Minibinder design against an SCP2 domain-containing protein

The site on this target, an SCP2 domain-containing protein from an Acidimicrobiaceae bacterium, is rich in methionine and other nonpolar residues, with acidic and polar groups around them. A binder has to cover flexible, greasy side chains without stranding polar groups away from water. The starting binder is an 81-residue minibinder with four helices. All structures here are computer models, and every effect on binding is a prediction drawn from them, not a measurement.

Target sequence, possibly one domain of a larger protein: MHSYRWYPPFLAGPGYRGWVSIYPFLSPSWIEQARAIHDEYKDRVDQPAESLRMNVTVTGAPFTDDLVLGHIDTTNGSVVPDDGHIDGPDVSVTLPYGLARQLLVEPLPENVMIAFMTGEIEVQGDITLMMSLQDLEASPEQQALAEEVVARLMAITE

Starting binder: MSEEEREREERELLLFALHFMSPFKRELRRKFREEVRKLGDPTADEILRIFARLLKIEDGLSDEEAERIIREIEEARRRRR

Computed backbone of the complex, before any changes:
Amino acid sequence: MHSYRWYPPFLAGPGYRGWVSIYPFLSPSWIEQARAIHDEYKDRVDQPAESLRMNVTVTGAPFTDDLVLGHIDTTNGSVVPDDGHIDGPDVSVTLPYGLARQLLVEPLPENVMIAFMTGEIEVQGDITLMMSLQDLEASPEQQALAEEVVARLMAITE
Amino acid sequence: MSEEEREREERELLLFALHFMSPFKRELRRKFREEVRKLGDPTADEILRIFARLLKIEDGLSDEEAERIIREIEEARRRRR
Repeated sequence: MHSYRWYPPFLAGPGYRGWVSIYPFLSPSWIEQARAIHDEYKDRVDQPAESLRMNVTVTGAPFTDDLVLGHIDTTNGSVVPDDGHIDGPDVSVTLPYGLARQLLVEPLPENVMIAFMTGEIEVQGDITLMMSLQDLEASPEQQALAEEVVARLMAITE
Repeated sequence: MSEEEREREERELLLFALHFMSPFKRELRRKFREEVRKLGDPTADEILRIFARLLKIEDGLSDEEAERIIREIEEARRRRR
């Protein structure tokens, strides 16, 4: 099901005026659009120095009775979730839908930290591979691209 | 589990949580990483103090709000044990 509402043109991307379709976070239509958005930037976004393969399970999504299964695999240069789980991930994360949506739309870092410490976000695997505290800082240009992608994802999210 | 093992796991979990937020709170993660690097090998308590300080700066929390958040996280840590 599509929903429309007004957004400023820069949030909807160049050349788009007025109306932007929105979709429930992580729904099949949302995933399709998220991948399309990522594809627009793939030639401009730097590749990570090291790969990360993470399976994600989201519980309690309002559009399905099933678990939402996805993964992030930076070996292909993507930081946007793809459909389904992959074999042999470095780490697996399970979290509730409301928290996952909040991370995108209105991140509350204190709630994320509490959720990790209480086990509301379940993590299994090699946590140390996930820590990139020593990654090189992204250039201002790369930071701006990343912010643009997040803003576009927010603009399509119900 | 030994006390050393538990401390390492808590530290790693706190650092992972910050990485997990990185697409959404990039400036918080960047500043946090710089502060952790100055300390070298911080304890979980030191990580939490840095987190609270940066929350006040980046999200405009009062001292009282930041203290409440730290107490909630510390209580959650105790329940994990």

Mutations are always in the binder. Each mutant is made from and compared with the reference, meaning the best design so far, which at first is the starting binder.

1. Phenylalanine 16 to tyrosine is predicted to weaken binding greatly. In the reference, Phe16 on the first helix sits among the target's Val93, Phe116, Val123, Ile127 and Met130. The mutant cannot be placed on the target with confidence. Tyrosine adds only a hydroxyl, so the likely problem is a polar group in a nonpolar pocket that offers it little room or compensation for lost water.

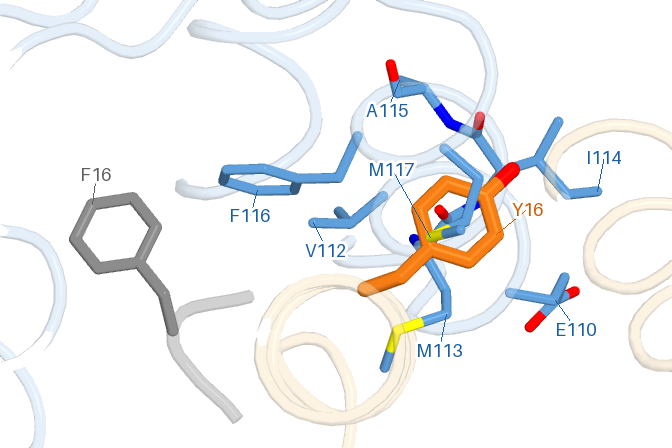
Phenylalanine 16 to tyrosine, with the mutant laid onto the earlier pose near the target's Val112, Met113, Phe116 and Met117; in the close-ups the old side chain is gray, the new one orange and the target's residues blue. Each close-up shows one of several predicted models, with close polar atoms joined by dashes; the text counts only contacts that most of the models share.

2. Glutamate 72 to methionine is predicted to impair binding. Glu72, on the fourth helix, lies against the target's Ile114. Methionine might seem a natural partner for isoleucine, but the mutant has no reliable binding pose. The position may be partly exposed, where a charged tip is easier to accommodate than a nonpolar one.

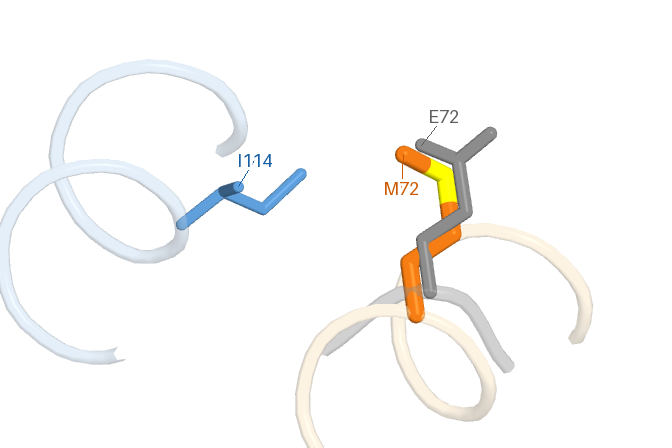
Glutamate 72 to methionine, beside the target's Ile114.

3. Arginine 26 to tyrosine together with leucine 28 to phenylalanine is predicted to strengthen binding. Both lie on the second helix. Arg26 only grazes the target's Gln143 and Ala146, whereas Tyr26 rests on Gln143 and forms a hydrogen bond to the backbone of Ala138. Phe28 keeps the contact that leucine makes with the target's Pro109. Aromatic rings suit the flat faces of amides and prolines, so either mutation could contribute. This mutant becomes the reference.

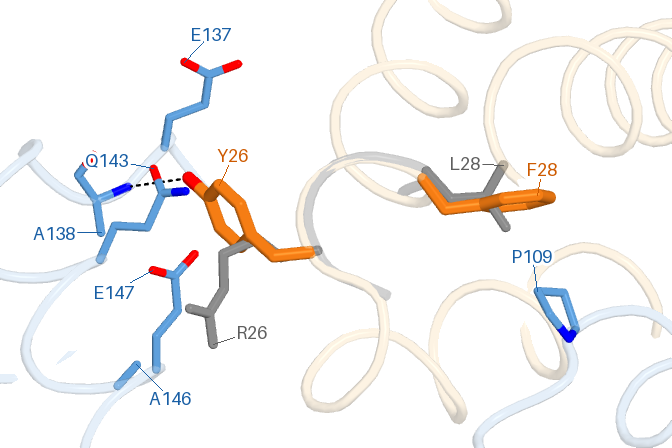
Arginine 26 to tyrosine and leucine 28 to phenylalanine, with the target's Pro109, Ala138, Gln143 and Ala146.

4. With leucine 18 to threonine and proline 23 to phenylalanine, predicted binding is weaker. Leu18 on the first helix covers the target's Met113, which the shorter threonine scarcely reaches. In the following loop, Pro23 only brushes the target's Val150, while Phe23 finds Leu52. The new contact may not repay the loss of leucine packing or of proline's hold on the loop's shape, but the two effects cannot be separated.

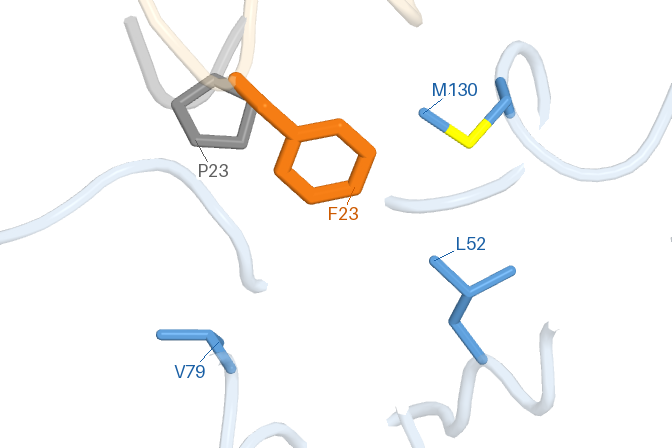
Proline 23 to phenylalanine, with the target's Leu52, Val79 and Met130.

5. Alanine 76 to tyrosine is predicted to be strongly deleterious. Ala76 on the fourth helix fits against the target's Met117 and Thr118, and the mutant yields no trustworthy pose. Where a methyl group already touches the target, a large ring probably has too little space.

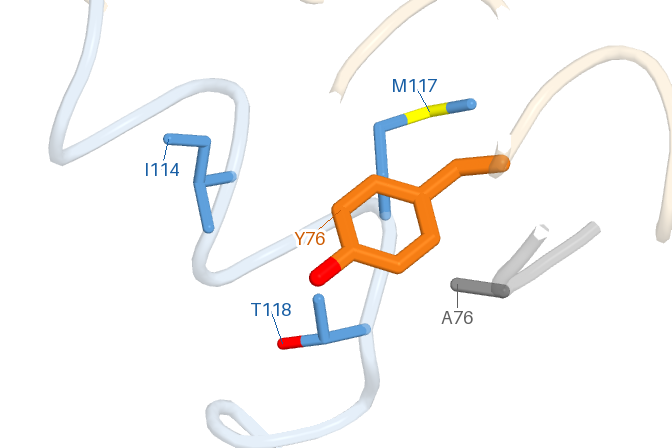
Alanine 76 to tyrosine, with the target's Ile114, Met117 and Thr118.

6. Glutamate 12 to glutamine combined with leucine 55 to histidine is predicted to impair binding severely. Glu12 on the first helix lies along the target's Ile127, Thr128 and Met131, and Leu55 on the third helix touches Glu110. The mutant's placement is uncertain, leaving no new contacts to interpret. Glutamine removes a charge and histidine makes a nonpolar position more polar, and either could be responsible.

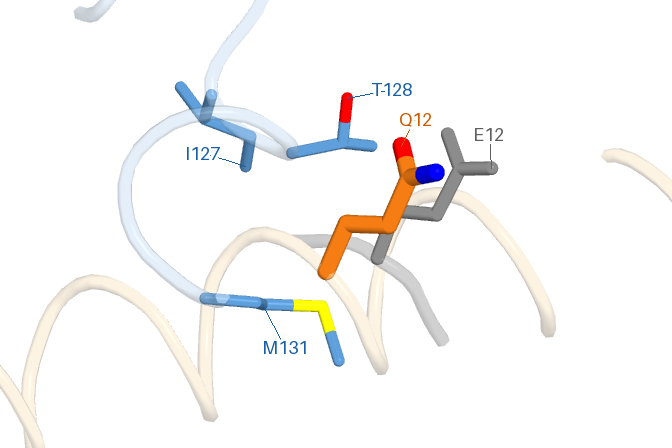
Glutamate 12 to glutamine, with the target's Ile127, Thr128 and Met131.

7. For glutamate 72 to leucine, predicted binding is much weaker. Glutamate packs against the target's Ile114, but leucine makes only marginal contact with it. Taken with the methionine mutant, this suggests that a hydrophobic neighbour on the target is not reason enough to give this position a hydrophobic side chain.

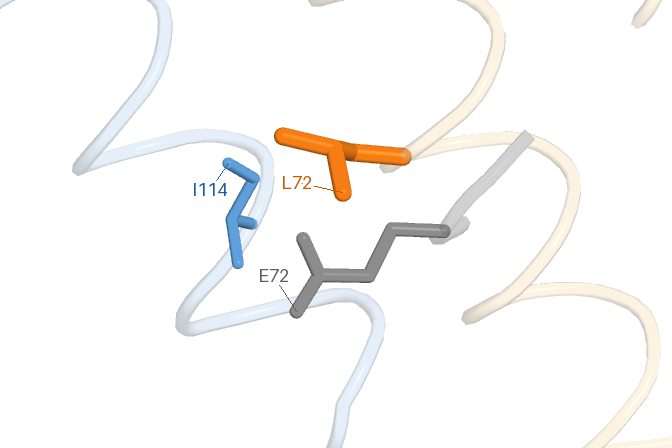
Glutamate 72 to leucine, beside the target's Ile114.

8. Phenylalanine 24 to arginine is predicted to improve binding. Phe24, in the loop between the first two helices, contacts the target's Leu103, Leu104 and Pro107. Arg24 lies instead against Val150 and Met154 on a target helix. Its long aliphatic stem can pack on nonpolar residues while the charged end stays solvated, which may suit this position better than a ring does. The mutation is carried forward in the new reference.

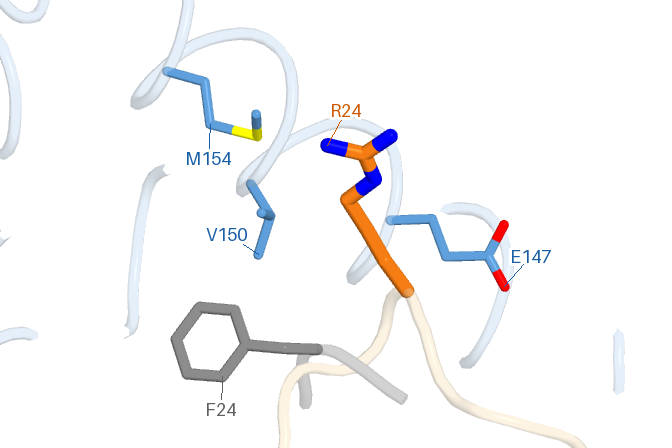
Phenylalanine 24 to arginine, with the old binder laid onto the new pose beside the target's Glu147, Val150 and Met154.

9. Glutamate 72 to arginine is predicted to be neutral. Arginine keeps the contact with the target's Ile114, while the binder's Ala17 loses touch with Met113. Either charge is thus tolerated where methionine and leucine are not, consistent with a position that needs a water-friendly tip more than a particular charge. The reference is unchanged.

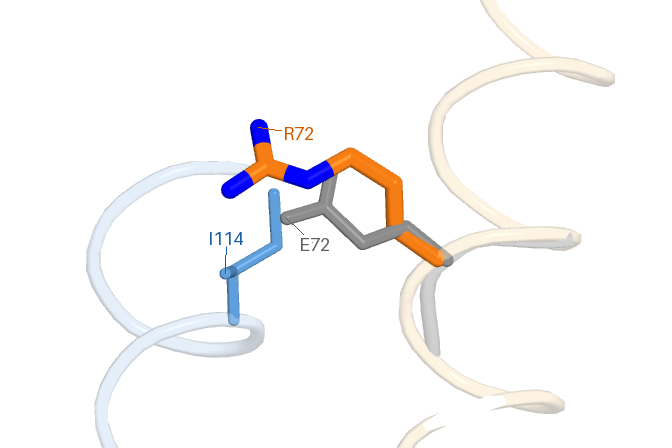
Glutamate 72 to arginine, beside the target's Ile114.

10. Arginine 80 to methionine is predicted to weaken binding sharply. Near the end of the fourth helix, Arg80 packs against the target's Met117 and donates hydrogen bonds to the backbone of Phe116 and Met117. No dependable pose emerges for the mutant. Methionine offers a similar stem but cannot donate these bonds, which probably help to anchor the helix.

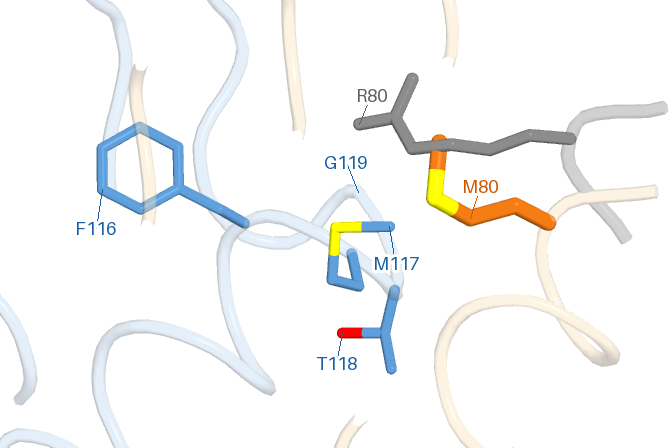
Arginine 80 to methionine, with the target's Phe116, Met117, Thr118 and Gly119.

11. Phenylalanine 20 to leucine is predicted to be highly deleterious. Phe20, at the end of the first helix, reaches the target's Met54, Val93 and Phe116, and leucine retains only Phe116. The binder's Ala17 and Leu18 gain contacts, but its Phe16 loses the target's Val123 and its Pro23 loses a backbone hydrogen bond to Gln143. Leucine appears too short to fill the pocket, so hydrophobicity alone does not suffice.

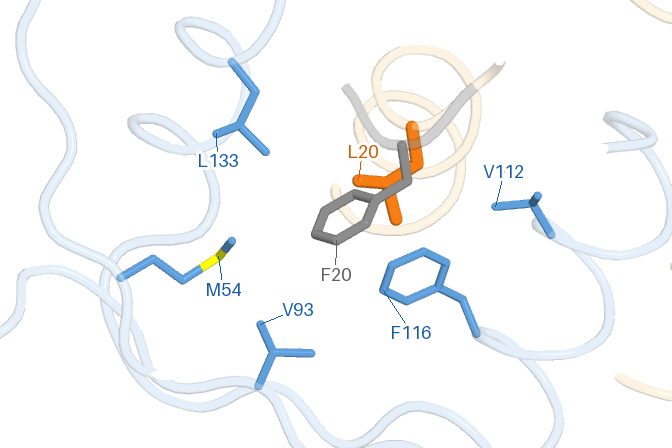
Phenylalanine 20 to leucine, with the target's Met54, Val93, Val112 and Phe116.

12. With leucine 13 to tryptophan and phenylalanine 51 to glutamine, predicted binding is far weaker. Leu13 on the first helix nestles against the target's Phe116, Met117 and Ile127, while Phe51 on the third covers Pro109, Glu110 and Met113. The modelled complex is too uncertain to show what replaces these contacts. Crowding by tryptophan and loss of nonpolar cover with glutamine are both plausible causes.

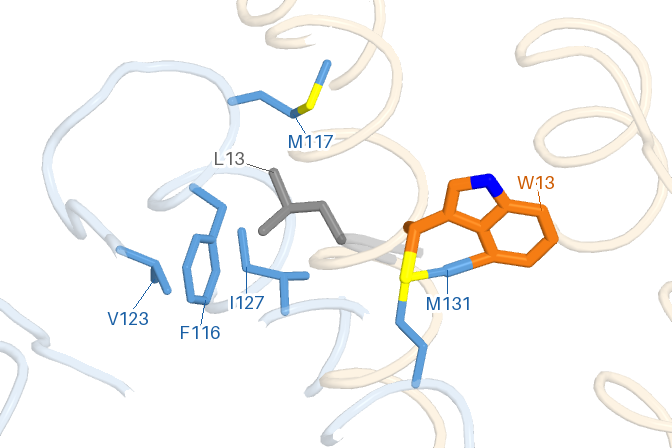
Leucine 13 to tryptophan, with the target's Phe116, Met117, Val123, Ile127 and Met131.

13. Glutamate 10 to aspartate is predicted to be beneficial. Glu10 on the first helix has no consistent contact with the target, whereas Asp10 touches Met117. The charge is unchanged and aspartate is not an obvious partner for methionine, so the contact explains little of the gain. This mutant takes over as the reference.

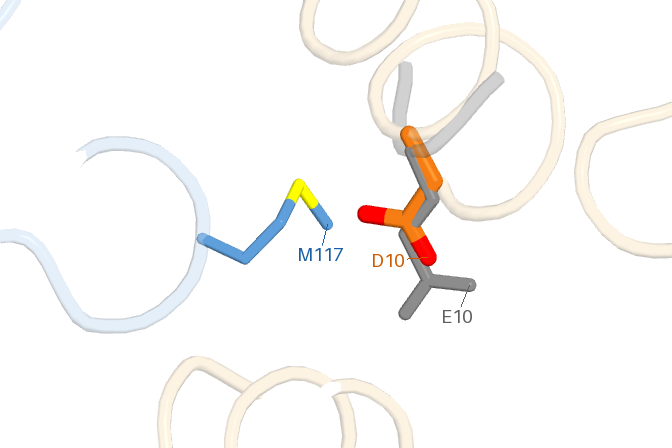
Glutamate 10 to aspartate, beside the target's Met117.

14. Glutamate 12 to lysine plus histidine 19 to asparagine is predicted to weaken binding. Lys12 keeps the contacts with the target's Ile127 and Met131 and adds a hydrogen bond to Thr128. His19, also on the first helix, bonds to the backbone of the target's Met130 and packs against Met130, Leu133 and Leu136, but asparagine keeps only the Met130 packing. Elsewhere, the binder's Arg29 gains a salt bridge to the target's Glu137 and its Pro23 loses contacts. Removing the histidine ring is a plausible cost, although it is not tested alone.

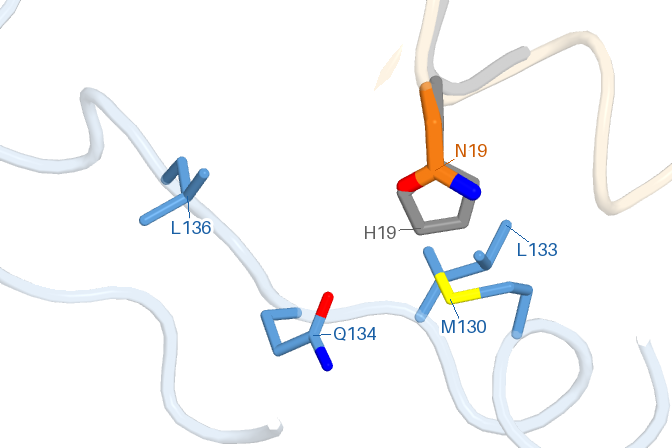
Histidine 19 to asparagine, with the target's Met130, Leu133, Gln134 and Leu136.

15. Leucine 61 to phenylalanine is predicted to leave binding about the same. Leu61, in the loop after the third helix, makes no lasting target contact, while the phenylalanine reaches Glu110. Other contacts are traded, with the binder's Leu18 gaining the target's Met113 and its Met21 losing Val112. A ring beside an acidic residue probably offers little, and the mutation is not kept.

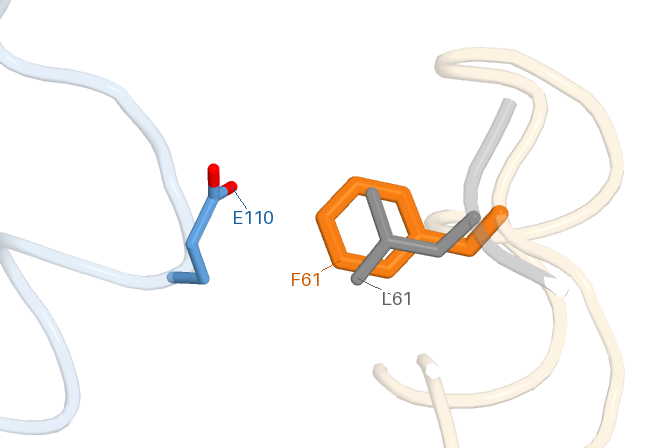
Leucine 61 to phenylalanine, beside the target's Glu110.

16. With methionine 21 to leucine and glutamate 72 to arginine, predicted binding is stronger. Both positions keep their target partners: Pro109 and Val112 for loop residue 21, and Ile114 for residue 72. Elsewhere, the binder's Phe16 exchanges the target's Val123 for Leu52, Leu18 gains Met113 and Arg29 bonds to the backbone of Leu136, while Asp10 and Ala76 lose Met117. Arg72 alone is neutral on an earlier reference, which hints that the less flexible leucine helps, though the pair may act together. Both mutations enter the reference.

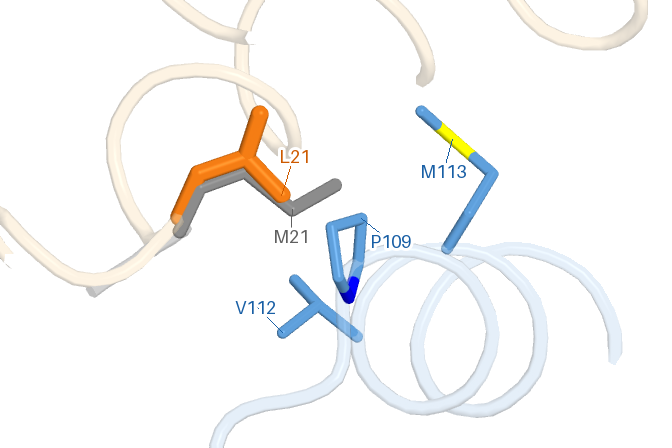
Methionine 21 to leucine, with the target's Pro109, Val112 and Met113.

17. Phenylalanine 16 to alanine is predicted to impair binding greatly. In this reference the ring contacts the target's Leu52, Val91, Phe116, Ile127 and Met130, of which alanine keeps only Ile127. The binder's Phe20 picks up Met130, but its Leu13 and Leu15 lose contacts. Together with the tyrosine mutant, this points to a pocket that needs filling with a large, wholly nonpolar group.

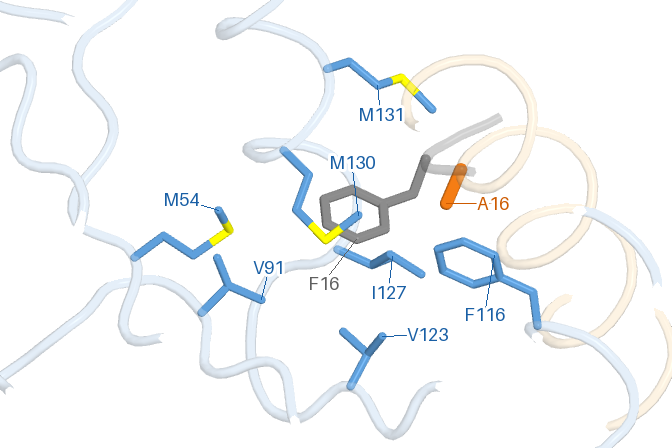
Phenylalanine 16 to alanine, with the target's Val91, Phe116, Val123, Ile127 and Met130.

18. Arginine 29 to leucine is predicted to be deleterious. Arg29 on the second helix packs against the target's Leu136 and forms hydrogen bonds to the backbone of Asp135 and Leu136. Leucine preserves the packing but cannot make the bonds. The binder's Arg24 gains backbone bonds to the target's Leu104 and Val105, yet these apparently do not compensate. The reference stands.

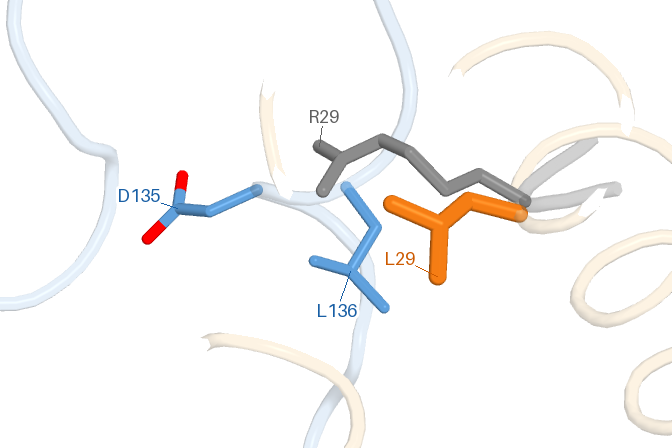
Arginine 29 to leucine, with the target's Asp135 and Leu136.

The best design overall is mutant 16, which has a confidently modelled interface and much stronger predicted binding than the starting binder. It carries glutamate 10 to aspartate, methionine 21 to leucine, phenylalanine 24 to arginine, arginine 26 to tyrosine, leucine 28 to phenylalanine and glutamate 72 to arginine.

Final binder: MSEEEREREDRELLLFALHFLSPRKYEFRRKFREEVRKLGDPTADEILRIFARLLKIEDGLSDEEAERIIRRIEEARRRRR

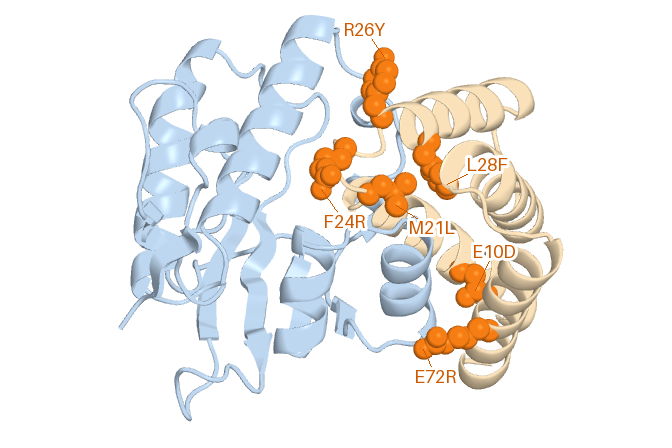
The whole final complex, with the target pale blue, the binder pale orange and the side chains that differ from the start as orange spheres.

The predictions favor a binder whose first helix sets Phe16 and Phe20 into the nonpolar pocket around the target's Phe116. Leu13, Leu18, His19 and Phe51 surround this core in the best model, although they are only mutated in pairs. Around it, the predictions favor arginines at binder positions 29 and 80 that bond to the target's backbone, arginine at 24 along the target's Val150 and Met154, and a small residue at 76. Position 72 accepts a charged side chain of either sign. Tyr26 with Phe28, and Leu21 with Arg72, are favored as pairs, and Asp10 is favored without a clear structural reason.

The changes to avoid, by these predictions, are shrinking either core phenylalanine, adding a hydroxyl at 16, putting a bulky ring at 76, and replacing the charged residues at 29, 72 or 80 with nonpolar ones, even where their neighbours on the target are hydrophobic.